Researcher: What surface does this nanobody cover on its target, a response regulator transcription factor from a Chloroflexota bacterium?

Target sequence: MGRVKDHHAAVRSRAGPVRVLIVEDVADLRDFYAILLREEGYECACATDGSDALRWLSWDPDVILLDLMMPVMDGYEFYARFRDLPGEHPPVIVVSAVAPRRTELPGVHATLPKPFEFTQLLHRVAAATHAAAAS

Starting nanobody: QVQLVESGGGLVQPGGSLRLSCAASGIIGRVLITGWYRQAPGKQRELVARSTSDGSTKYADSVKGRFTISRDNDKSTVYLQMNSLKPEDTAVYYCNIEWLRRGSNILESSWGQGTQVTVSS

Structure prediction before any mutation:
């Protein structure tokens, strides 16, 4: 039941399951990601759009899985607002049907273009959390 | 072998209408998302409309109330009805289908070749 202070963004190294925030507006795809990641021992929360994802940041995710192509608040707008927030920024893995311009996503950890095998997704998530823990 | 064939583009005056069609074949798996994207010269490809397997639809703010995505009953053809067209709707329009390949953990994304829509007086 512990809560990390909002303005104290520590380096991610706490014990317990790695927390993945899935930002995806398509319910079947959110569920598919969550099932896959939970089978690998991750704890998952799901956000249905960029605004919902901003609210979930207080859950202190260790990794964010972000879909860019959402029609309400798209992933680019979410990322811009996310980067402007004070404190530590968890690594973001971008998933997109359309290749993103790198200048629109400064500092993103990785991109995973569709199509992909879910083992590629798992590898990216593990790498993001492993690199953060090692530093 | 998956093929998506778009048709129905063309030149139209402002305020006019067009209906785009996308005929899909060769999908062996579960379709999750069907959608229309567009790309204007010098711009990134952007989502216009999409429909999900549960029947939900979503539209870009710039086209809400003017465009309607739909499918026929056998789900082999996806449509985009475009009304009240504006010069800013000028773009190449692409059909996209995201689907889970049967017997694998692959999330597929298949695209058509695109059809040009030009809105000009």
């Amino acid at each position: 039941m512990g809560r990390v202070k909002d303005h104290h963004a520590a380096v991610r190294s706490r014990a317990g399951p790695v927390r993945v925030l899935i930002v995806e507006d398509v319910a079947d795809l959110r569920d598919f990601y969550a099932i896959l990641l939970r089978e690998e021992g991750y704890e998952c929360a799901c956000a249905t759009d960029g605004s919902d994802a901003l609210r979930w940041l207080s859950w202190d995710p260790d990794v964010i899985l972000l879909d860019l192509m959402m029609p309400v608040m798209d992933g680019y707008e979410f990322y811009a607002r996310f980067r402007d927030l004070p404190g530590e920024h968890p690594p973001v893995i971008v998933v997109s049907a359309v290749a993103p311009r790198r200048t629109e996503l400064p500092g993103v950890h990785a991109t995973l273009p569709k199509p992909f095998e879910f083992t590629q997704l798992l590898h990216r998530v593990a790498a993001a959390t492993h690199a953060a823990a090692a530093s | 072998q998956v093929q998506l064939v778009e048709s129905g583009g063309g030149l139209v005056q402002p305020g006019g209408s067009l209906r785009l069609s996308c005929a899909a074949s060769g999908i062996i798996g579960r379709v999750l998302i069907t959608g229309w994207y567009r790309q204007a010269p010098g711009k990134q490809r952007e989502l216009v409309a999409r429909s999900t397997s549960d029947g939900s639809t979503k539209y870009a703010d710039s086209v809400k109330g003017r465009f309607t995505i739909s499918r026929d009953n056998d789900k082999s053809t996806v449509y985009l009805q475009m009304n009240s067209l504006k010069p800013e709707d000028t773009a190449v329009y692409y059909c996209n289908i995201e689907w889970l390949r049967r017997g694998s953990n692959i999330l597929e994304s298949s695209w058509g070749q695109g059809t040009q829509v030009t809105v000009s007086s």

Modeller: It covers a patch of loops and neighbouring helices. The target offers acidic Asp25 and Asp28, basic Lys114, nonpolar Val26, Leu29, Phe32, Met69, Pro71 and Val98, and exposed backbone at Phe116 and Phe118. Numbering runs sequentially along each chain, without an antibody scheme. All structures and effects here are computed for the interface, not measured. Each step makes substitutions in the template, the best nanobody so far.

Researcher: In CDR3, Glu108 only grazes target Pro115. Is binding diminished in the Glu108Phe variant?

Modeller: Yes, predicted binding is diminished. The ring does rest against Pro115, so the contacts leave the loss unexplained.

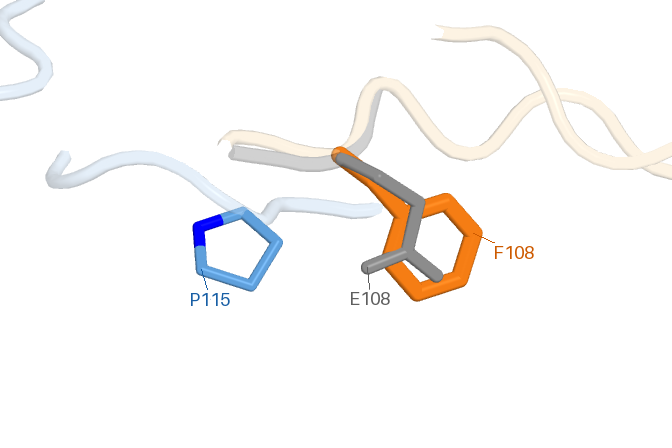
Glu108Phe beside Pro115, with the old side chain gray, the new one orange and target residues blue. Only one of the repeated predictions is pictured each time, with dashes for its possible hydrogen bonds; only those that persist from model to model count as bonds in the text.

Researcher: Ser109 in CDR3 lies against target Lys114 and Pro115. If Ser109Asp were the only difference from the template, would binding remain the same?

Modeller: No, it is predicted to decrease. Aspartate touches the same residues without forming a salt bridge to the lysine. Perhaps the spot is too snug for it.

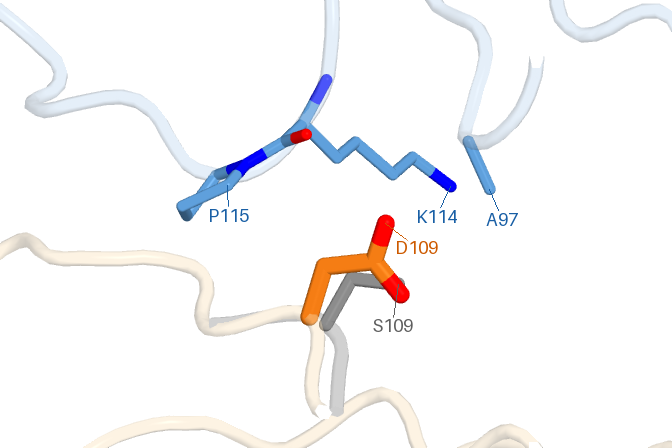
Ser109Asp with target Ala97, Lys114 and Pro115.

Researcher: Leu32 in CDR1 brushes target Val26, Asp28 and Leu29, while Glu98 in CDR3 lies against target Lys114 in a salt bridge. What does Leu32Lys/Glu98Tyr do to affinity?

Modeller: It lowers predicted affinity sharply, and no reliable binding arrangement emerges. A new charge near nonpolar surface or a bulky ring near Lys114 could be responsible.

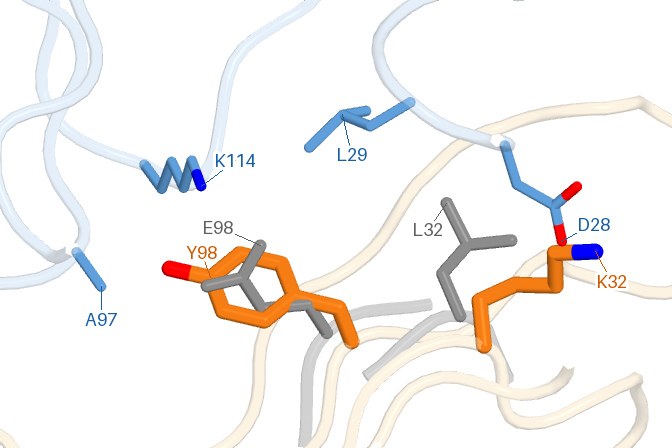
Leu32Lys/Glu98Tyr laid onto the template's pose, with target Asp28, Leu29, Ala97 and Lys114.

Researcher: Arg50 in CDR2 forms salt bridges with target Asp25 and Asp67 and a hydrogen bond to the Met69 backbone. Glu98 pairs with target Lys114. Is binding diminished in Arg50Glu/Glu98Gln?

Modeller: No, predicted binding is about the same, and the template stays. Gln98 still lies against Lys114 and hydrogen-bonds to it, but Glu50 puts a negative charge near Asp25. The contacts do not explain why losing those salt bridges costs so little.

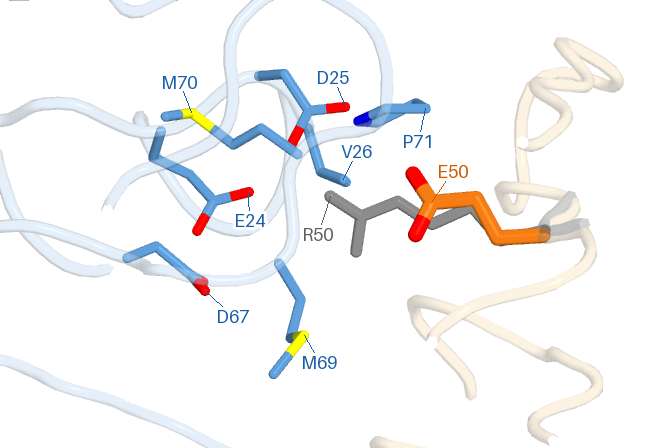
Arg50Glu with target residues including Asp25, Asp67 and Met69.

Researcher: Tyr59 in CDR2 skims target Pro71, and Ser109 meets target Lys114 and Pro115. With Tyr59Trp/Ser109Asp, would binding remain the same?

Modeller: No, it is expected to decrease. Both positions keep their contacts. Ser109Asp is unfavourable alone and may account for the loss, with no rescue from tryptophan.

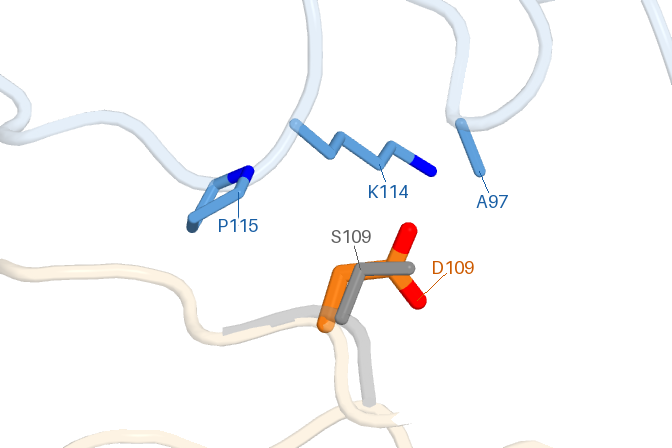
Ser109Asp from this pair, with target Ala97, Lys114 and Pro115.

Researcher: What does Ser109Arg, replacing that same serine against target Lys114 and Pro115, do to affinity?

Modeller: It greatly lowers computed affinity, leaving the nanobody without a dependable placement. Arginine is probably too long here, and its charge may also repel Lys114.

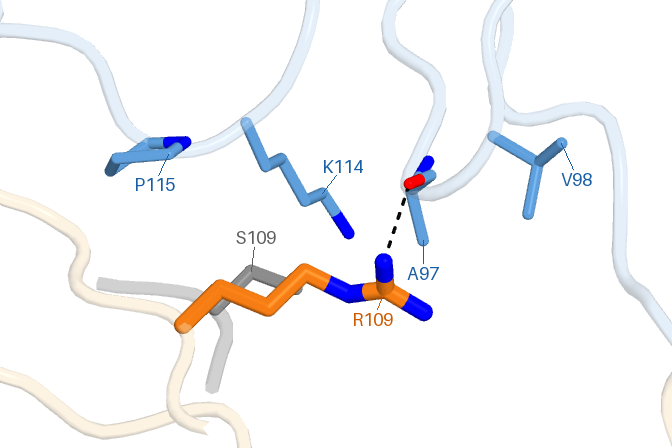
Ser109Arg with target Ala97, Val98, Lys114 and Pro115.

Researcher: Leu107 in CDR3 nestles against target Leu29, Lys114 and Phe116, with a backbone hydrogen bond to Phe116. Is binding diminished in Leu107His?

Modeller: Yes, in the prediction it is. Histidine keeps those contacts and adds a hydrogen bond to target Tyr33, while framework Arg45 loses touch with target Val98. A polar ring probably suits this largely nonpolar pocket less well than leucine.

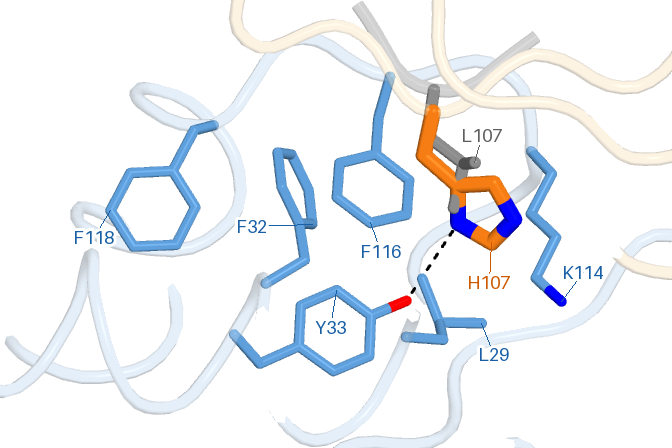
Leu107His with target residues including Leu29, Tyr33, Lys114 and Phe116.

Researcher: Back to Glu98, the partner of target Lys114. If Glu98Trp were the only difference, would binding remain the same?

Modeller: No, predicted binding falls steeply. The nanobody docks differently, with Trp98 against target Asp28, Leu29 and Phe32 and hydrogen-bonded to Asp28. Since glutamine is tolerated alongside Arg50Glu, bulk seems a likelier cause than lost charge.

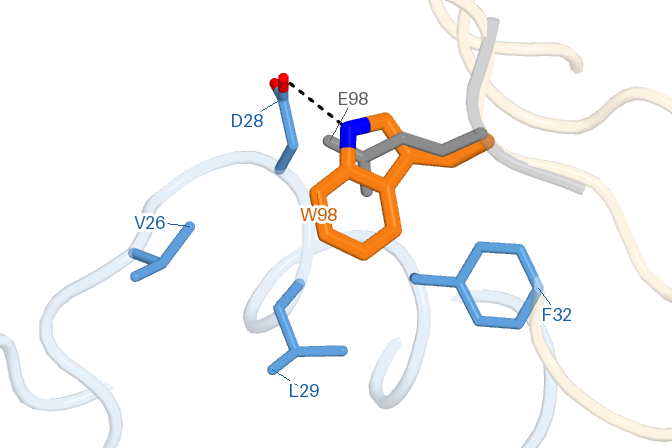
Glu98Trp with the template laid onto the new pose, beside target Val26, Asp28, Leu29 and Phe32.

Researcher: What does Ser109Thr do to affinity, at the serine touching target Lys114 and Pro115?

Modeller: It lowers modelled affinity, although the same contacts remain. Threonine adds only a methyl group, so together with aspartate and arginine it suggests little room for anything beyond serine.

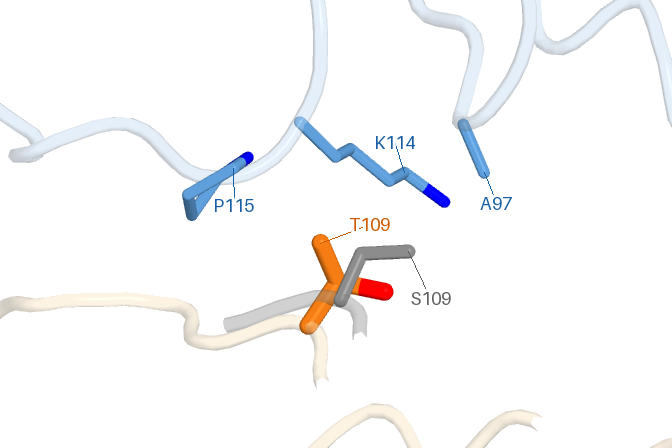
Ser109Thr with target Ala97, Lys114 and Pro115.

Researcher: Leu100 in CDR3 leans on target Phe32. Is binding diminished in Leu100Ile?

Modeller: No, predicted binding is essentially undiminished, and the template keeps leucine. Isoleucine also meets Phe32, presumably offering the ring a similar hydrocarbon surface.

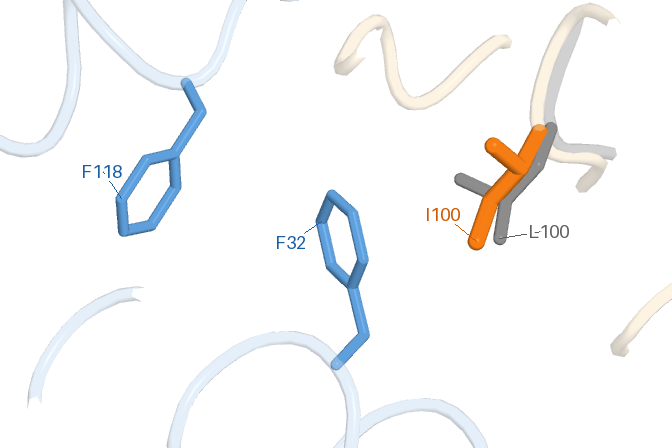
Leu100Ile with target Phe32 and Phe118.

Researcher: Asn105 in CDR3 makes a backbone hydrogen bond with target Phe118, and Leu100 touches target Phe32. With Leu100Ile/Asn105Gly, would binding remain the same?

Modeller: No, it is computed to decrease, though both contacts survive. Leu100Ile alone is neutral, which points to glycine. Its flexibility may make the loop costlier to hold against the target.

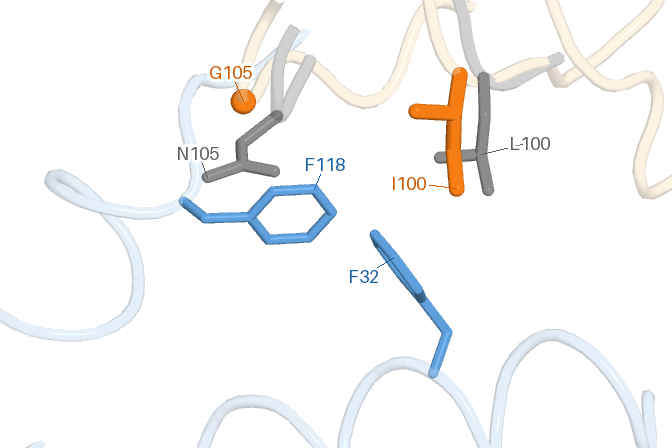
Leu100Ile/Asn105Gly with target Phe32 and Phe118.

Researcher: Tyr59 has only that glancing contact with target Pro71. What does Tyr59His do to affinity?

Modeller: It raises predicted affinity, and this variant becomes the template. His59 makes no consistent contact with the target, so the gain has no direct explanation at the interface.

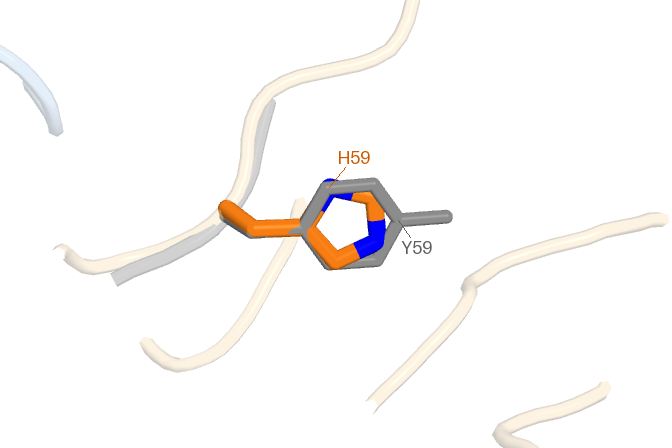
Tyr59His, with no target residue close enough to be drawn.

Researcher: Leu107 sits among target Leu29, Lys114 and Phe116. Is binding diminished in Leu107Trp?

Modeller: Yes, severely in the prediction, which yields no trustworthy complex. Tryptophan is largely nonpolar, but probably overfills the pocket and disturbs the backbone pairing with Phe116.

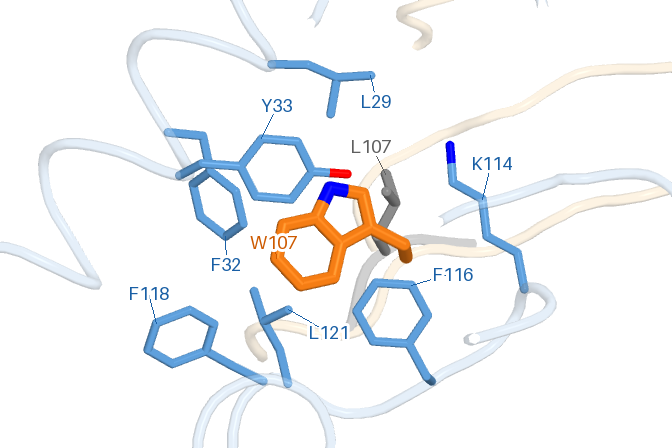
Leu107Trp with target residues including Leu29, Phe32, Tyr33 and Phe116.

Researcher: Ile33 in CDR1 contacts target Val26. In this template, Asn105 touches target Leu36 as well as bonding to the Phe118 backbone. With Ile33Leu/Asn105Arg, would binding remain the same?

Modeller: Yes, it is expected to stay about the same, so neither is kept. Leu33 still meets Val26. Arg105 retains the backbone bond, trades Leu36 for contact with Phe118 and forms a salt bridge with target Glu40. That bridge may be too exposed to water to add much.

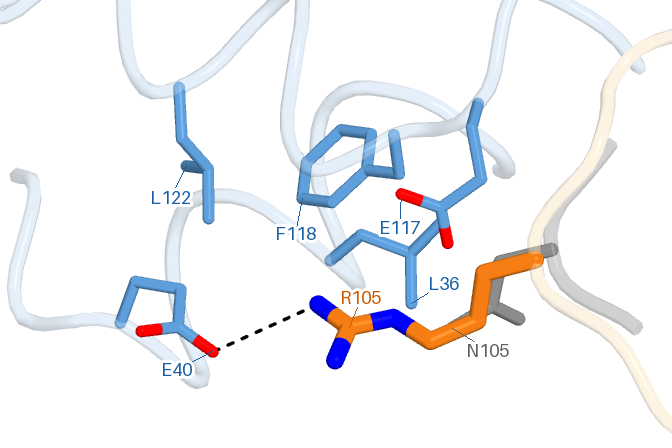
Asn105Arg with target residues including Leu36, Glu40 and Phe118.

Researcher: What does Glu108Gln do to affinity, where the glutamate just reaches target Pro115?

Modeller: It lowers predicted affinity, with the contact as faint as before. Both glutamine and phenylalanine remove the negative charge, so that charge may help in a way the contacts do not show.

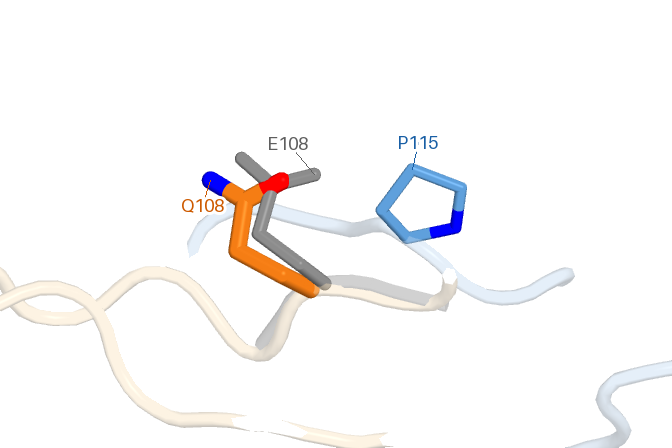
Glu108Gln beside target Pro115.

Researcher: Lys58 in CDR2 touches target Pro71 and, in this template, forms a salt bridge with target Asp25. His59 has no lasting partner. Is binding diminished in Lys58Leu/His59Met?

Modeller: No, predicted binding is enhanced, and both substitutions enter the template. Leu58 gives up the salt bridge and settles against target Met70 and Pro71, while Met59 has no regular contact. Covering that nonpolar loop plausibly helps, but neither substitution is assessed alone.

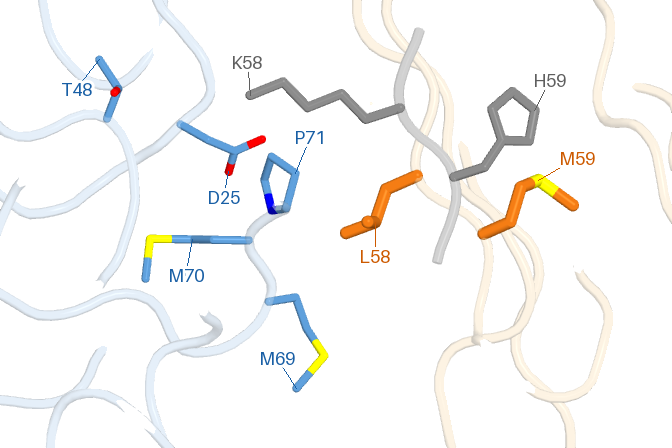
Lys58Leu/His59Met with target residues including Asp25, Met70 and Pro71.

Researcher: Ser53 in CDR2 hydrogen-bonds to target Asp28, and Leu107 fills its pocket by target Leu29, Lys114 and Phe116. With Ser53Thr/Leu107Arg, would binding remain the same?

Modeller: No, modelled binding drops heavily. Thr53 loses hold of Asp28. Arg107 keeps leucine's contacts and gains salt bridges to target Glu24 and Asp67 and a hydrogen bond to Tyr33, while framework Gln44 bonds to target Arg101. However, Arg107 also buries positive charge beside Lys114. The other results at 107 make it the likelier cause, though Thr53 may contribute.

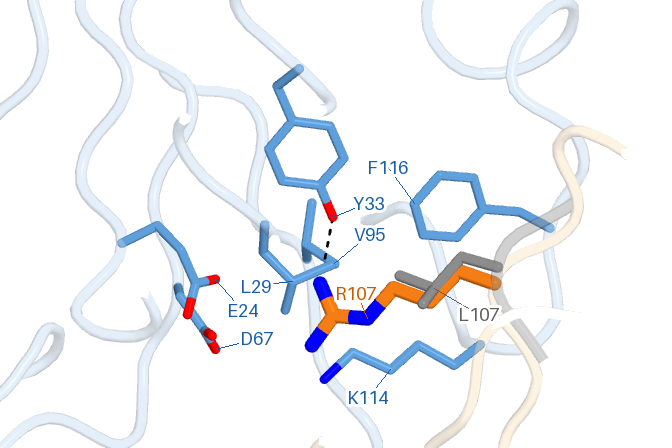
Leu107Arg with target residues including Glu24, Tyr33, Asp67 and Lys114.

Researcher: Arg30 in CDR1 forms a salt bridge with target Asp28, which also hydrogen-bonds to Ser53. What does Arg30Lys/Ser53Val do to affinity?

Modeller: Nothing meaningful; predicted affinity holds steady and the template stands. Lys30 preserves the bridge, Val53 hardly reaches Asp28, and Leu58 gains contact with target Met69. The serine's hydrogen bond appears dispensable in this combination.

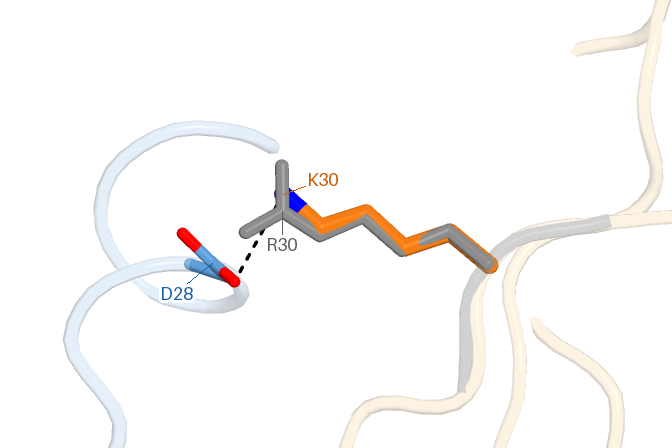
Arg30Lys with target Asp28.

Researcher: Which design is best overall?

Modeller: The one carrying Lys58Leu/Tyr59Met relative to the start. It is predicted to bind far better than the starting nanobody, with a confidently modelled interface.

Final nanobody: QVQLVESGGGLVQPGGSLRLSCAASGIIGRVLITGWYRQAPGKQRELVARSTSDGSTLMADSVKGRFTISRDNDKSTVYLQMNSLKPEDTAVYYCNIEWLRRGSNILESSWGQGTQVTVSS

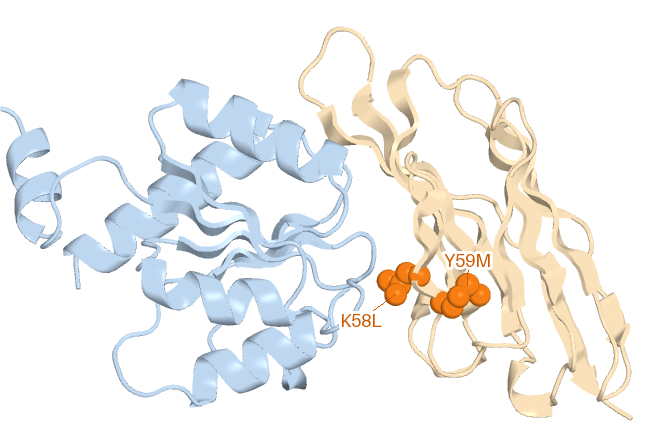
The final complex, with the target pale blue, the nanobody pale orange and side chains that differ from the start as orange spheres.

Researcher: What does this target want from a binder?

Modeller: The predictions favor a closely fitted CDR3 along target residues 114 to 118, paired through backbone hydrogen bonds. On the nanobody, they favor leucine in the pocket at 107, small serine at 109, glutamate at 108, and glutamate or possibly glutamine at 98, facing target Lys114. Position 100 takes leucine or isoleucine against target Phe32, and 105 takes asparagine or apparently arginine.

Elsewhere, the best design has leucine at 58 on target Met70 and Pro71, together with methionine at 59. It keeps a positive residue at 30 for target Asp28 and an aliphatic one at 33 for target Val26. Arg50 pairs with target Asp25, though it seems replaceable. Framework Tyr37, Arg45, Leu47 and Trp111 cover target Met69, Ala97 and Val98, but their importance is untested.

The predictions disfavor large aromatics at 98, bulky or polar replacements at 107, larger side chains at 109, loss of charge at 108 and probably glycine at 105. On this surface, a good fit appears to matter more than added salt bridges or hydrogen bonds.